# Nanobody variants against the tRNA-binding domain of methionine--tRNA ligase

The surface this nanobody covers is made mostly of loops, with a few strand residues among them, and it mixes hydrophobic, polar and charged side chains. It belongs to the tRNA-binding domain of methionine--tRNA ligase from Haemophilus ducreyi.

Target sequence: DFAKLDLRVAKVIQCEAVPESNKLLKFQLDLGDHQRQVLSGIKAAYSKPEELNGRFVIMVANLAPRKMKFGLSEGMILSAGTGGADLFLLSGDCGIRPGMQVK

Starting nanobody (VHH, 125 residues): EVQLVESGGGVVQPGGSLRLSCAASGFIFFFVDHYWYRQAAGIERELIAYISAGGGIKYVDSVKGRFTISRDNSENTMYLQMNSLRAEDTGLYYCARAYYGGGGFDDDDDDFLHWGQGTLVTVSS

Co-folded model of the target and the binder:
């Protein structure tokens, strides 16, 4: 049996650089009924992280939280591309809302 | 919980071959960067091979041409084919996956990786 993945739409409340990290951005995400912090290594592709505020992303919502050097990470934000600067966050169509399940 | 389990290590003569596997259980996507590291006795862990989420592959010079990283998304498994093994390849081999999207081959912030327990490779005459 496949492991069940819980993919959700989340709205970026705030995105900021982690100043001690060359690659991490810190996201505060709205999932509708709660919020989460997620760390993501996409700084090379998103050098002005404040421009992500208000955008929608797709995330894996059923990972165990991991306490990391720069804070707690409570999920994983999905992206497409080959890495580095060639990396694009996934989003959804007009009308998506925080917490919607991806089917 | 996320668990990575390496297998395929063993004792082999110089010039021989081994194929290492890294099987994942729990909620791990193949949509992240994947890494192989090795650690010889008394030396810090070194990155030797990398495959990005998008399929980009890189190796350090000491293994290039001899080792091949690959993956099987249907089995959620990564592999390292090691040919033309040398005594200096002896060590404990770890697989790792990025906890977050992004990263890269020259990433030195290994706190952000899920780690396996390692599989021992011994190349002896």
């Amino acid at each position: 049996d496949f492991a069940k993945l819980d993919l959700r739409v989340a709205k970026v409340i705030q995105c900021e650089a982690v100043p001690e990290s060359n690659k991490l951005l810190k996201f505060q995400l709205d999932l509708g009924d709660h919020q989460r912090q997620v760390l993501s290594g996409i700084k090379a592709a998103y050098s002005k992280p404040e421009e992500l505020n208000g955008r929608f992303v797709i995330m894996v919502a059923n990972l165990a939280p991991r306490k990391m050097k720069f804070g707690l990470s409570e999920g994983m934000i999905l992206s497409a591309g080959t890495g580095g600067a060639d990396l694009f966050l996934l989003s959804g169509d007009c009308g998506i809302r925080p917490g919607m399940q991806v089917k | 919980e996320v668990q990575l389990v390496e297998s395929g290590g063993g004792v082999v003569q110089p010039g021989g071959s081994l194929r290492l596997s890294c099987a994942a259980s729990g909620f791990i996507f193949f949509f992240v960067d994947h890494y192989w590291y090795r650690q010889a006795a008394g030396i810090e862990r070194e990155l030797i091979a990398y495959i990005s989420a998008g399929g980009g592959i890189k190796y350090v010079d000491s293994v290039k041409g001899r080792f091949t990283i690959s993956r099987d998304n249907s089995e959620n498994t990564m592999y390292l084919q090691m040919n033309s093994l040398r005594a200096e390849d002896t060590g404990l081999y770890y697989c790792a996956r990025a906890y977050y999207g992004g990263g890269g081959f020259d990433d030195d912030d290994d706190d952000f990786l899920h780690w396996g327990q390692g599989t021992l490779v011994t190349v002896s005459s």

Every structure and binding verdict here comes from computation, with no experiment behind it. Residues are numbered sequentially along each chain, not by an antibody scheme. Each design is built on, and compared with, the best one so far, called the incumbent.

## 1. Y99->E

Binder Y99 lies in CDR3, and its contacts are unknown because the starting nanobody cannot be placed reliably on the target. With glutamate, predicted binding is stronger, and this design becomes the incumbent.

E99 forms a salt bridge and a backbone hydrogen bond with target R66, and rests against both R66 and M68. In this background, pairing an acid with the arginine probably helps settle CDR3.

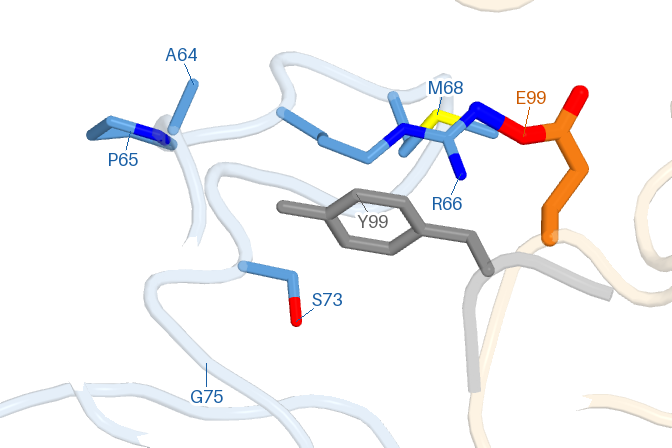
Y99->E near target R66 and M68, with the old side chain in gray, the new one in orange and target residues in blue. Only one of the repeated predictions is pictured each time, with dashes for its possible hydrogen bonds; some don't hold up in repeat predictions, and the text doesn't count them.

## 2. E99->D and Y100->W

This design shortens the acid paired with target R66 and enlarges its CDR3 neighbor Y100, which lies against target L24, L39, S40 and M68. Together the mutations are expected to hurt, and neither is kept.

No dependable pose remains. Aspartate may fall short of the arginine, or tryptophan may crowd its site, but the two effects cannot be separated.

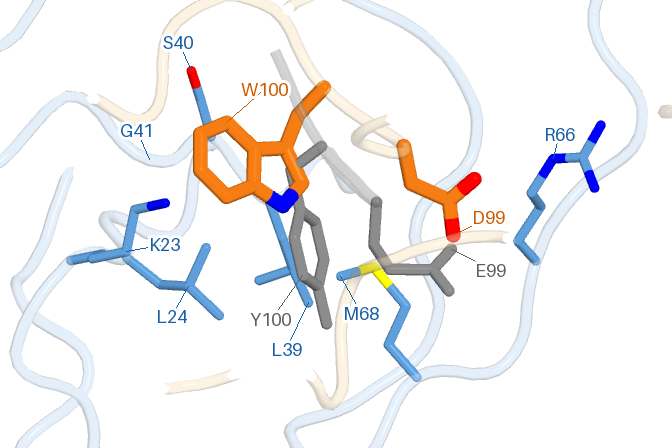
E99->D and Y100->W among target L24, L39, S40, R66 and M68.

## 3. Y100->L

Binder Y100 now changes alone, giving up the ring that meets target L24, L39, S40 and M68. Leucine is predicted to weaken binding, so tyrosine stays.

The nanobody's placement becomes uncertain. Hydrophobic character alone seems insufficient here, and the reach, flat ring or hydroxyl of tyrosine may matter.

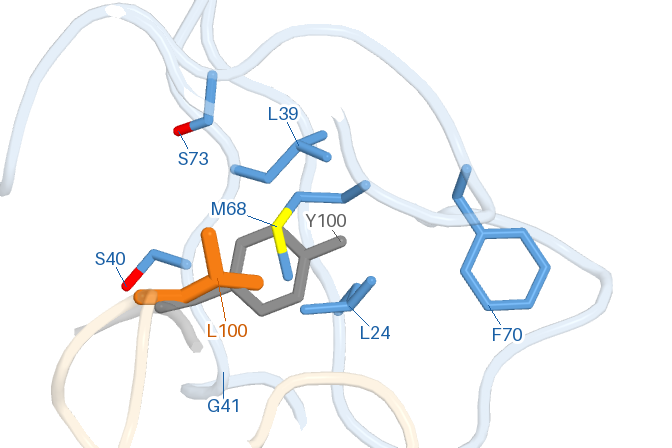
Y100->L beside target L24, L39, S40 and M68.

## 4. D111->E

In CDR3, D111 touches target K69 and F70 and forms a salt bridge with the lysine. Lengthening it to glutamate leaves predicted binding about the same, and the incumbent stands.

E111 keeps the salt bridge but leaves F70. Elsewhere, binder F27 and Y50 gain contacts while E99 and G103 each give up a backbone hydrogen bond. Either acid appears able to serve the lysine.

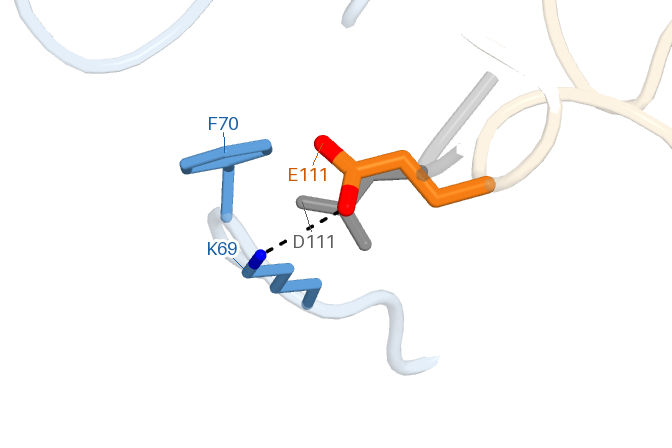
D111->E next to target K69 and F70.

## 5. D111->V

The same aspartate, beside target K69 and F70, becomes a small, branched, uncharged residue. Predicted binding is much weaker, and the mutation is dropped.

There is no trustworthy pose to inspect. Since glutamate is tolerated, loss of the charge facing K69 is a likely cause, though valine could also distort the loop.

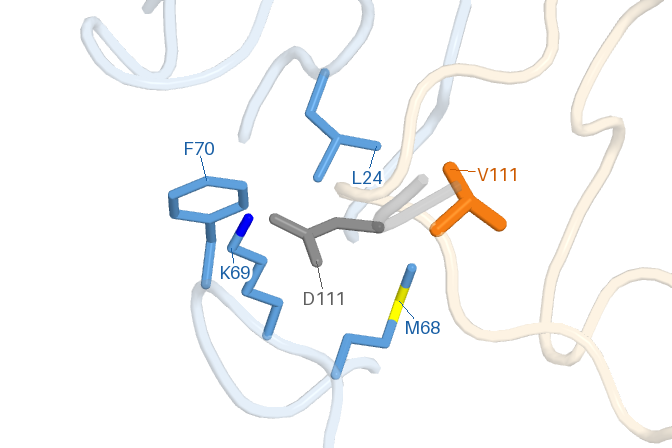
D111->V with target L24, M68, K69 and F70.

## 6. F31->L and E99->Y

F31 in CDR1 contacts target L5 and L78, while E99, which returns here to tyrosine, holds the salt bridge to target R66. The pair makes little difference to predicted binding and is not carried forward.

The pose shifts. L31 meets target M76, and Y99 leans on R66 without a salt bridge. Binder F30 picks up target D1 and L5, and binder Y100 trades target L24 for L63. The salt bridge thus seems dispensable in this arrangement, perhaps because the new packing compensates.

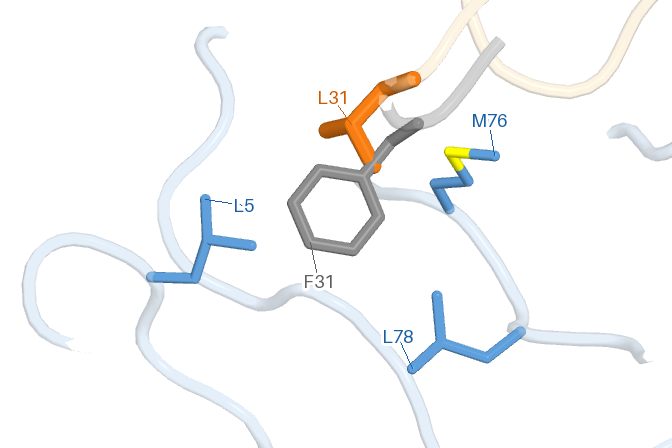
F31->L near target L5, M76 and L78.

## 7. G104->Y

G104, in the glycine run of CDR3, only grazes target K23 and G84. A tyrosine here is expected to hurt, and the incumbent keeps its glycine.

The model no longer settles on a binding mode. The ring may lack room, or the loop may need the flexibility of glycine.

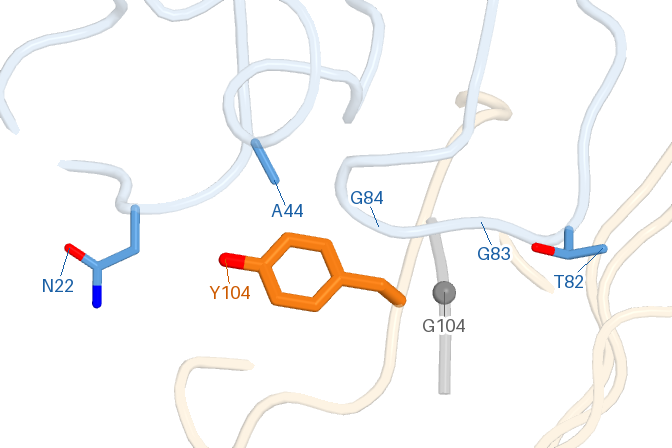
G104->Y near target N22, A44, T82, G83 and G84.

## 8. G103->V

The backbone of binder G103 hydrogen-bonds to the backbones of target G41 and G84. Predicted binding is weaker with valine, which is set aside.

The new contacts cannot be read reliably. Backbone pairing requires a close approach, which a branched side chain plausibly obstructs.

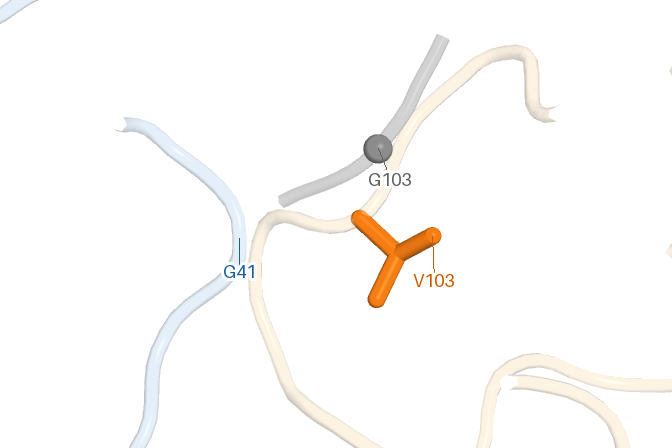
G103->V beside target G41.

## 9. F105->W

F105 sits in CDR3 without any consistent contact with the target. Enlarging it to tryptophan has no clear effect on predicted binding, so the incumbent is unchanged.

W105 also finds no lasting partner, which probably explains the tolerance. Contacts appear elsewhere, including a hydrogen bond from binder D108 to target N22, but bring no evident benefit.

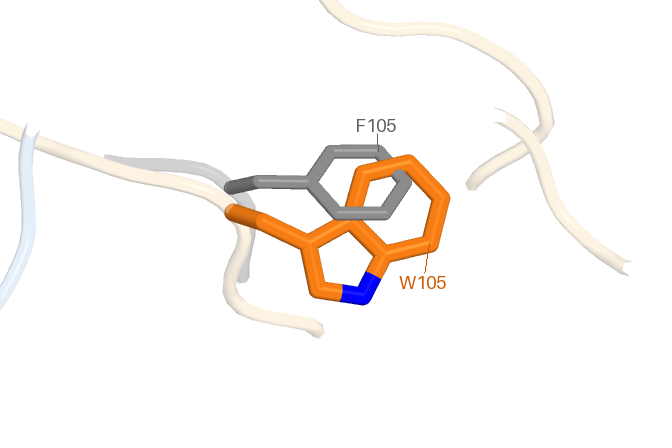
F105->W, with no target residue close enough to draw.

## 10. D106->V

This mutation removes the charge from D106, a CDR3 residue that only brushes target K23. Predicted binding holds roughly level, and aspartate is retained.

V106 stays just as marginal to K23. Binder F27 and F31 gain packing, while E99, Y100 and G103 lose some interactions. In this pose the acid at 106 seems to matter much less than the one at 111.

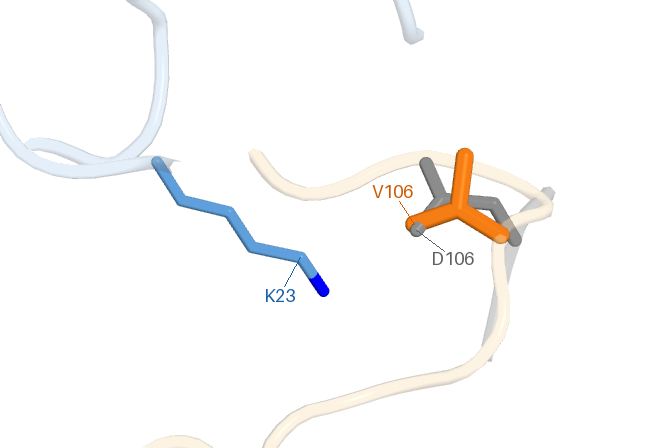
D106->V next to target K23.

## 11. F30->L

F30 in CDR1 has no persistent partner on the target. Leucine is predicted to strengthen binding, and the new incumbent carries L30 along with E99.

L30 makes no regular contact either, so the contacts do not explain the gain. An indirect effect on the shape of CDR1 is possible.

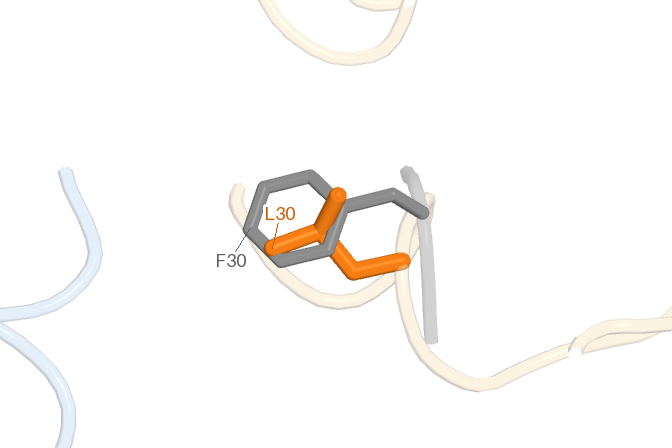
F30->L, with no target residue within drawing distance.

## 12. F27->Y

The CDR1 ring of F27 rests against target L5 and L63, and the mutation adds a hydroxyl at its tip. This is expected to hurt badly, and F27 stays.

The complex can no longer be modelled with confidence. A hydroxyl among leucines may have to shed water without finding a hydrogen-bond partner, or it may simply not fit.

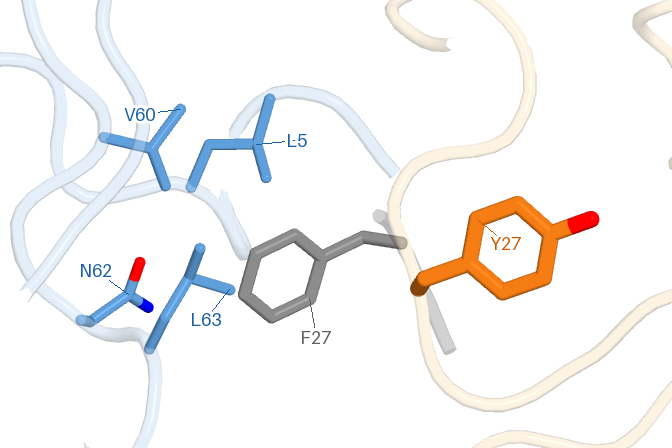
F27->Y among target L5, V60, N62 and L63.

## 13. G102->F

G102 in CDR3 makes only glancing contact with target G41, I42 and L87. With phenylalanine, predicted binding is far weaker, and the incumbent remains.

No reliable placement emerges. The long, rigid ring may be the wrong shape for the space around this part of the loop.

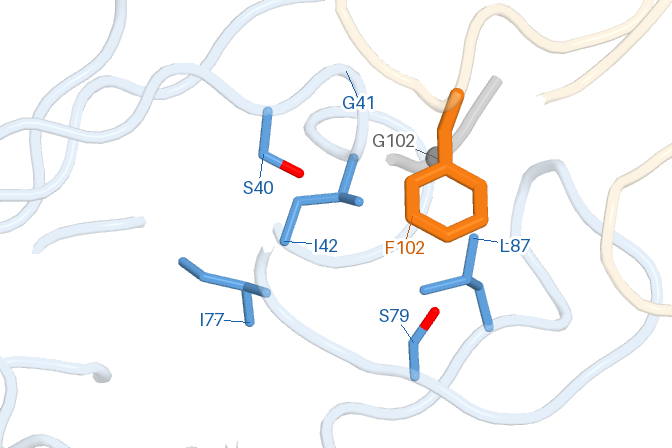
G102->F near target S40, G41, I42 and L87.

## 14. F31->W

In the current incumbent, binder F31 sits in a hydrophobic patch formed by target L5, V60, M76 and L78. Tryptophan is predicted to weaken binding and is not adopted.

W31 keeps L5 and L78 but loses V60 and M76. Nearby, binder I28 moves from target L63 to F2 and L5. The larger ring probably seats less fully in the patch and nudges CDR1 aside.

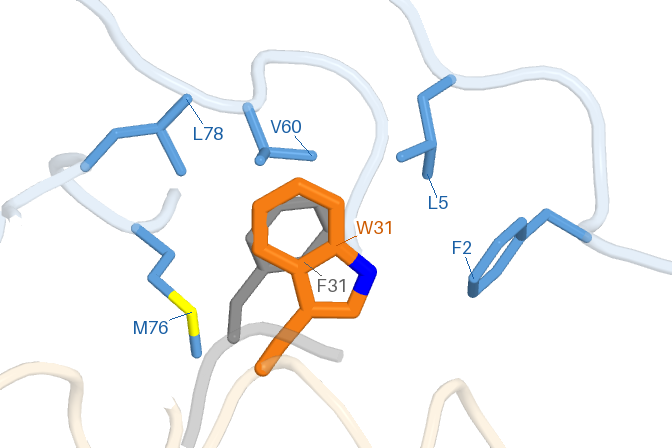
F31->W with target F2, L5, V60, M76 and L78.

## 15. F112->Y

Near the end of CDR3, F112 lies against target K23 and L24. Adding a hydroxyl leaves predicted binding essentially unchanged, so phenylalanine is kept.

Y112 touches target S21, L24, M68, K69 and F70. Other contacts come and go, and the losses include binder S52 with target T82 and binder Y100 with target L39. This site seems to accept either ring, perhaps because it has polar neighbors.

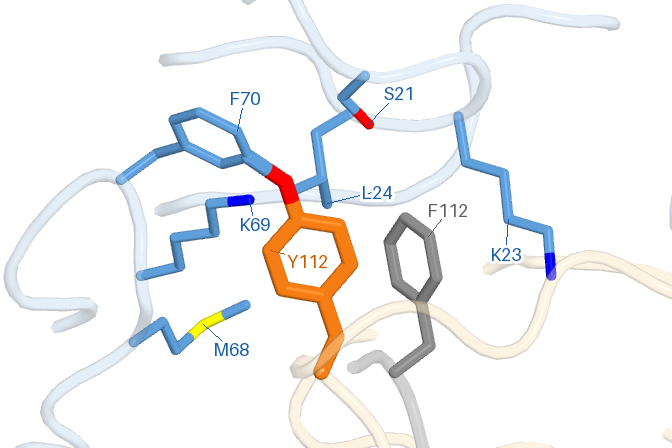
F112->Y among target S21, K23, L24, M68, K69 and F70.

## 16. L30->F and G102->I

Binder L30, which has no stable target contact, reverts to phenylalanine. G102, at the fringe of target G41, I42 and L87, becomes isoleucine. The combination is expected to help, and it becomes the incumbent.

The pose shifts, and I102 nestles against target L24 and M68, while F30 still lacks a regular partner. Binder E99 gains packing with target R66 and M68, and binder Y100 with target L63, although binder I28, F31 and S52 lose contacts. Isoleucine may suit a hydrophobic spot that glycine cannot fill and phenylalanine fits poorly. It is never tested alone, however, so the credit belongs to the pair.

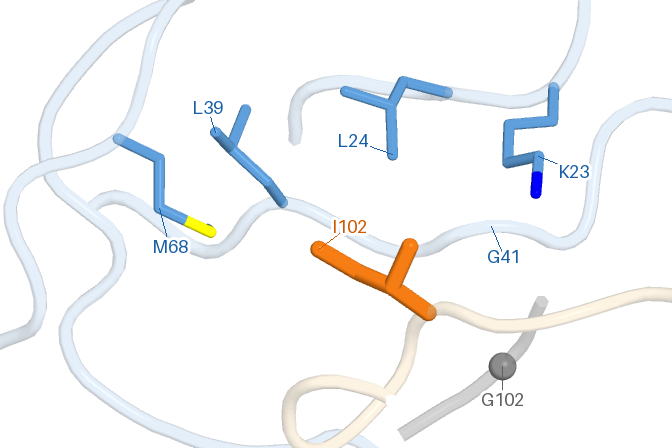
G102->I near target K23, L24, L39, G41 and M68, with the old binder laid onto the new pose.

## 17. I28->L

I28 in CDR1 skims target L5, and leucine moves its branch point one carbon outward. Predicted binding is about the same, and the mutation is not kept.

L28 sits more firmly against L5, binder F30 and F31 reach target F2, and F31 regains target L78. The added contacts give no clear advantage, suggesting that either isomer serves.

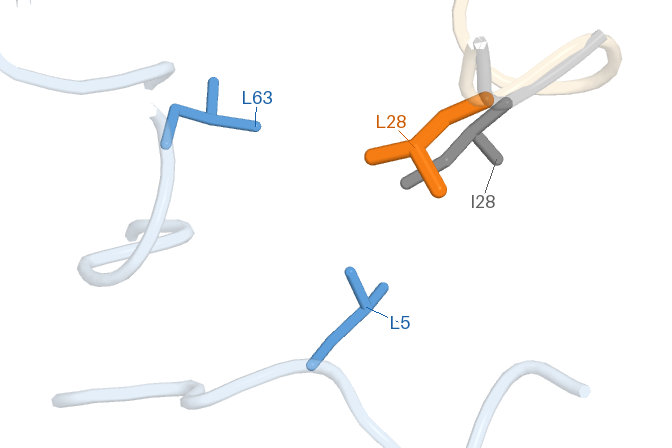
I28->L beside target L5 and L63.

## The best design

Design 16 ranks highest, with this sequence: EVQLVESGGGVVQPGGSLRLSCAASGFIFFFVDHYWYRQAAGIERELIAYISAGGGIKYVDSVKGRFTISRDNSENTMYLQMNSLRAEDTGLYYCARAEYGIGGFDDDDDDFLHWGQGTLVTVSS

It differs from the start by Y99->E and G102->I, since position 30 is back to phenylalanine. Its predicted binding is far stronger than that of the start, and its interface is modelled with moderate confidence.

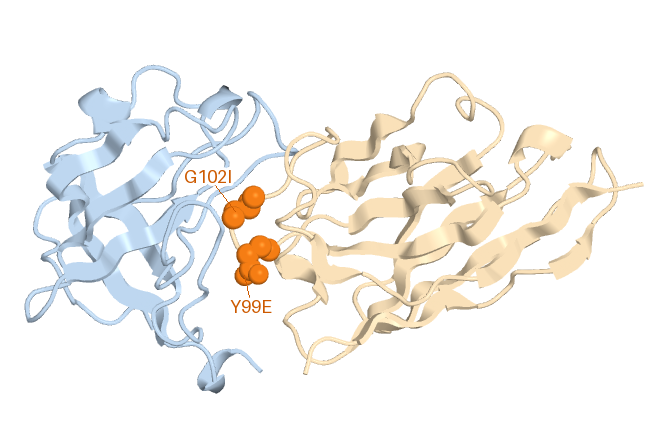
The whole final complex, with the target in pale blue, the binder in pale orange and the side chains changed by Y99->E and G102->I as orange spheres.

## What this target wants from a binder

The predictions favor a CDR3 that covers hydrophobic residues and offers acids to the basic ones around them. In the best design, binder I102 and F112 share target L24 and M68, and binder Y100 lies on target L63 and M76. The favored side chains are isoleucine at 102, tyrosine at 100, and either phenylalanine or tyrosine at 112.

Binder E99 pairs with target R66, though a shifted pose can do without that bridge. Binder D106 and D109 pair with target K23, but the charge at 106 is dispensable in an earlier pose. An acid at 111, which faces target K69 in earlier designs, is strongly preferred to valine. Hydrogen bonds link binder G101, G103, D108 and S52 to target G41, K23, N22 and T82, respectively.

In CDR1, the predictions favor phenylalanine at 31, against target L5, V60 and M76, and phenylalanine at 27. They disfavor a hydroxyl on the ring at 27, tryptophan at 31, leucine at 100, phenylalanine at 102, and the bulkier replacements tried for the glycines at 103 and 104.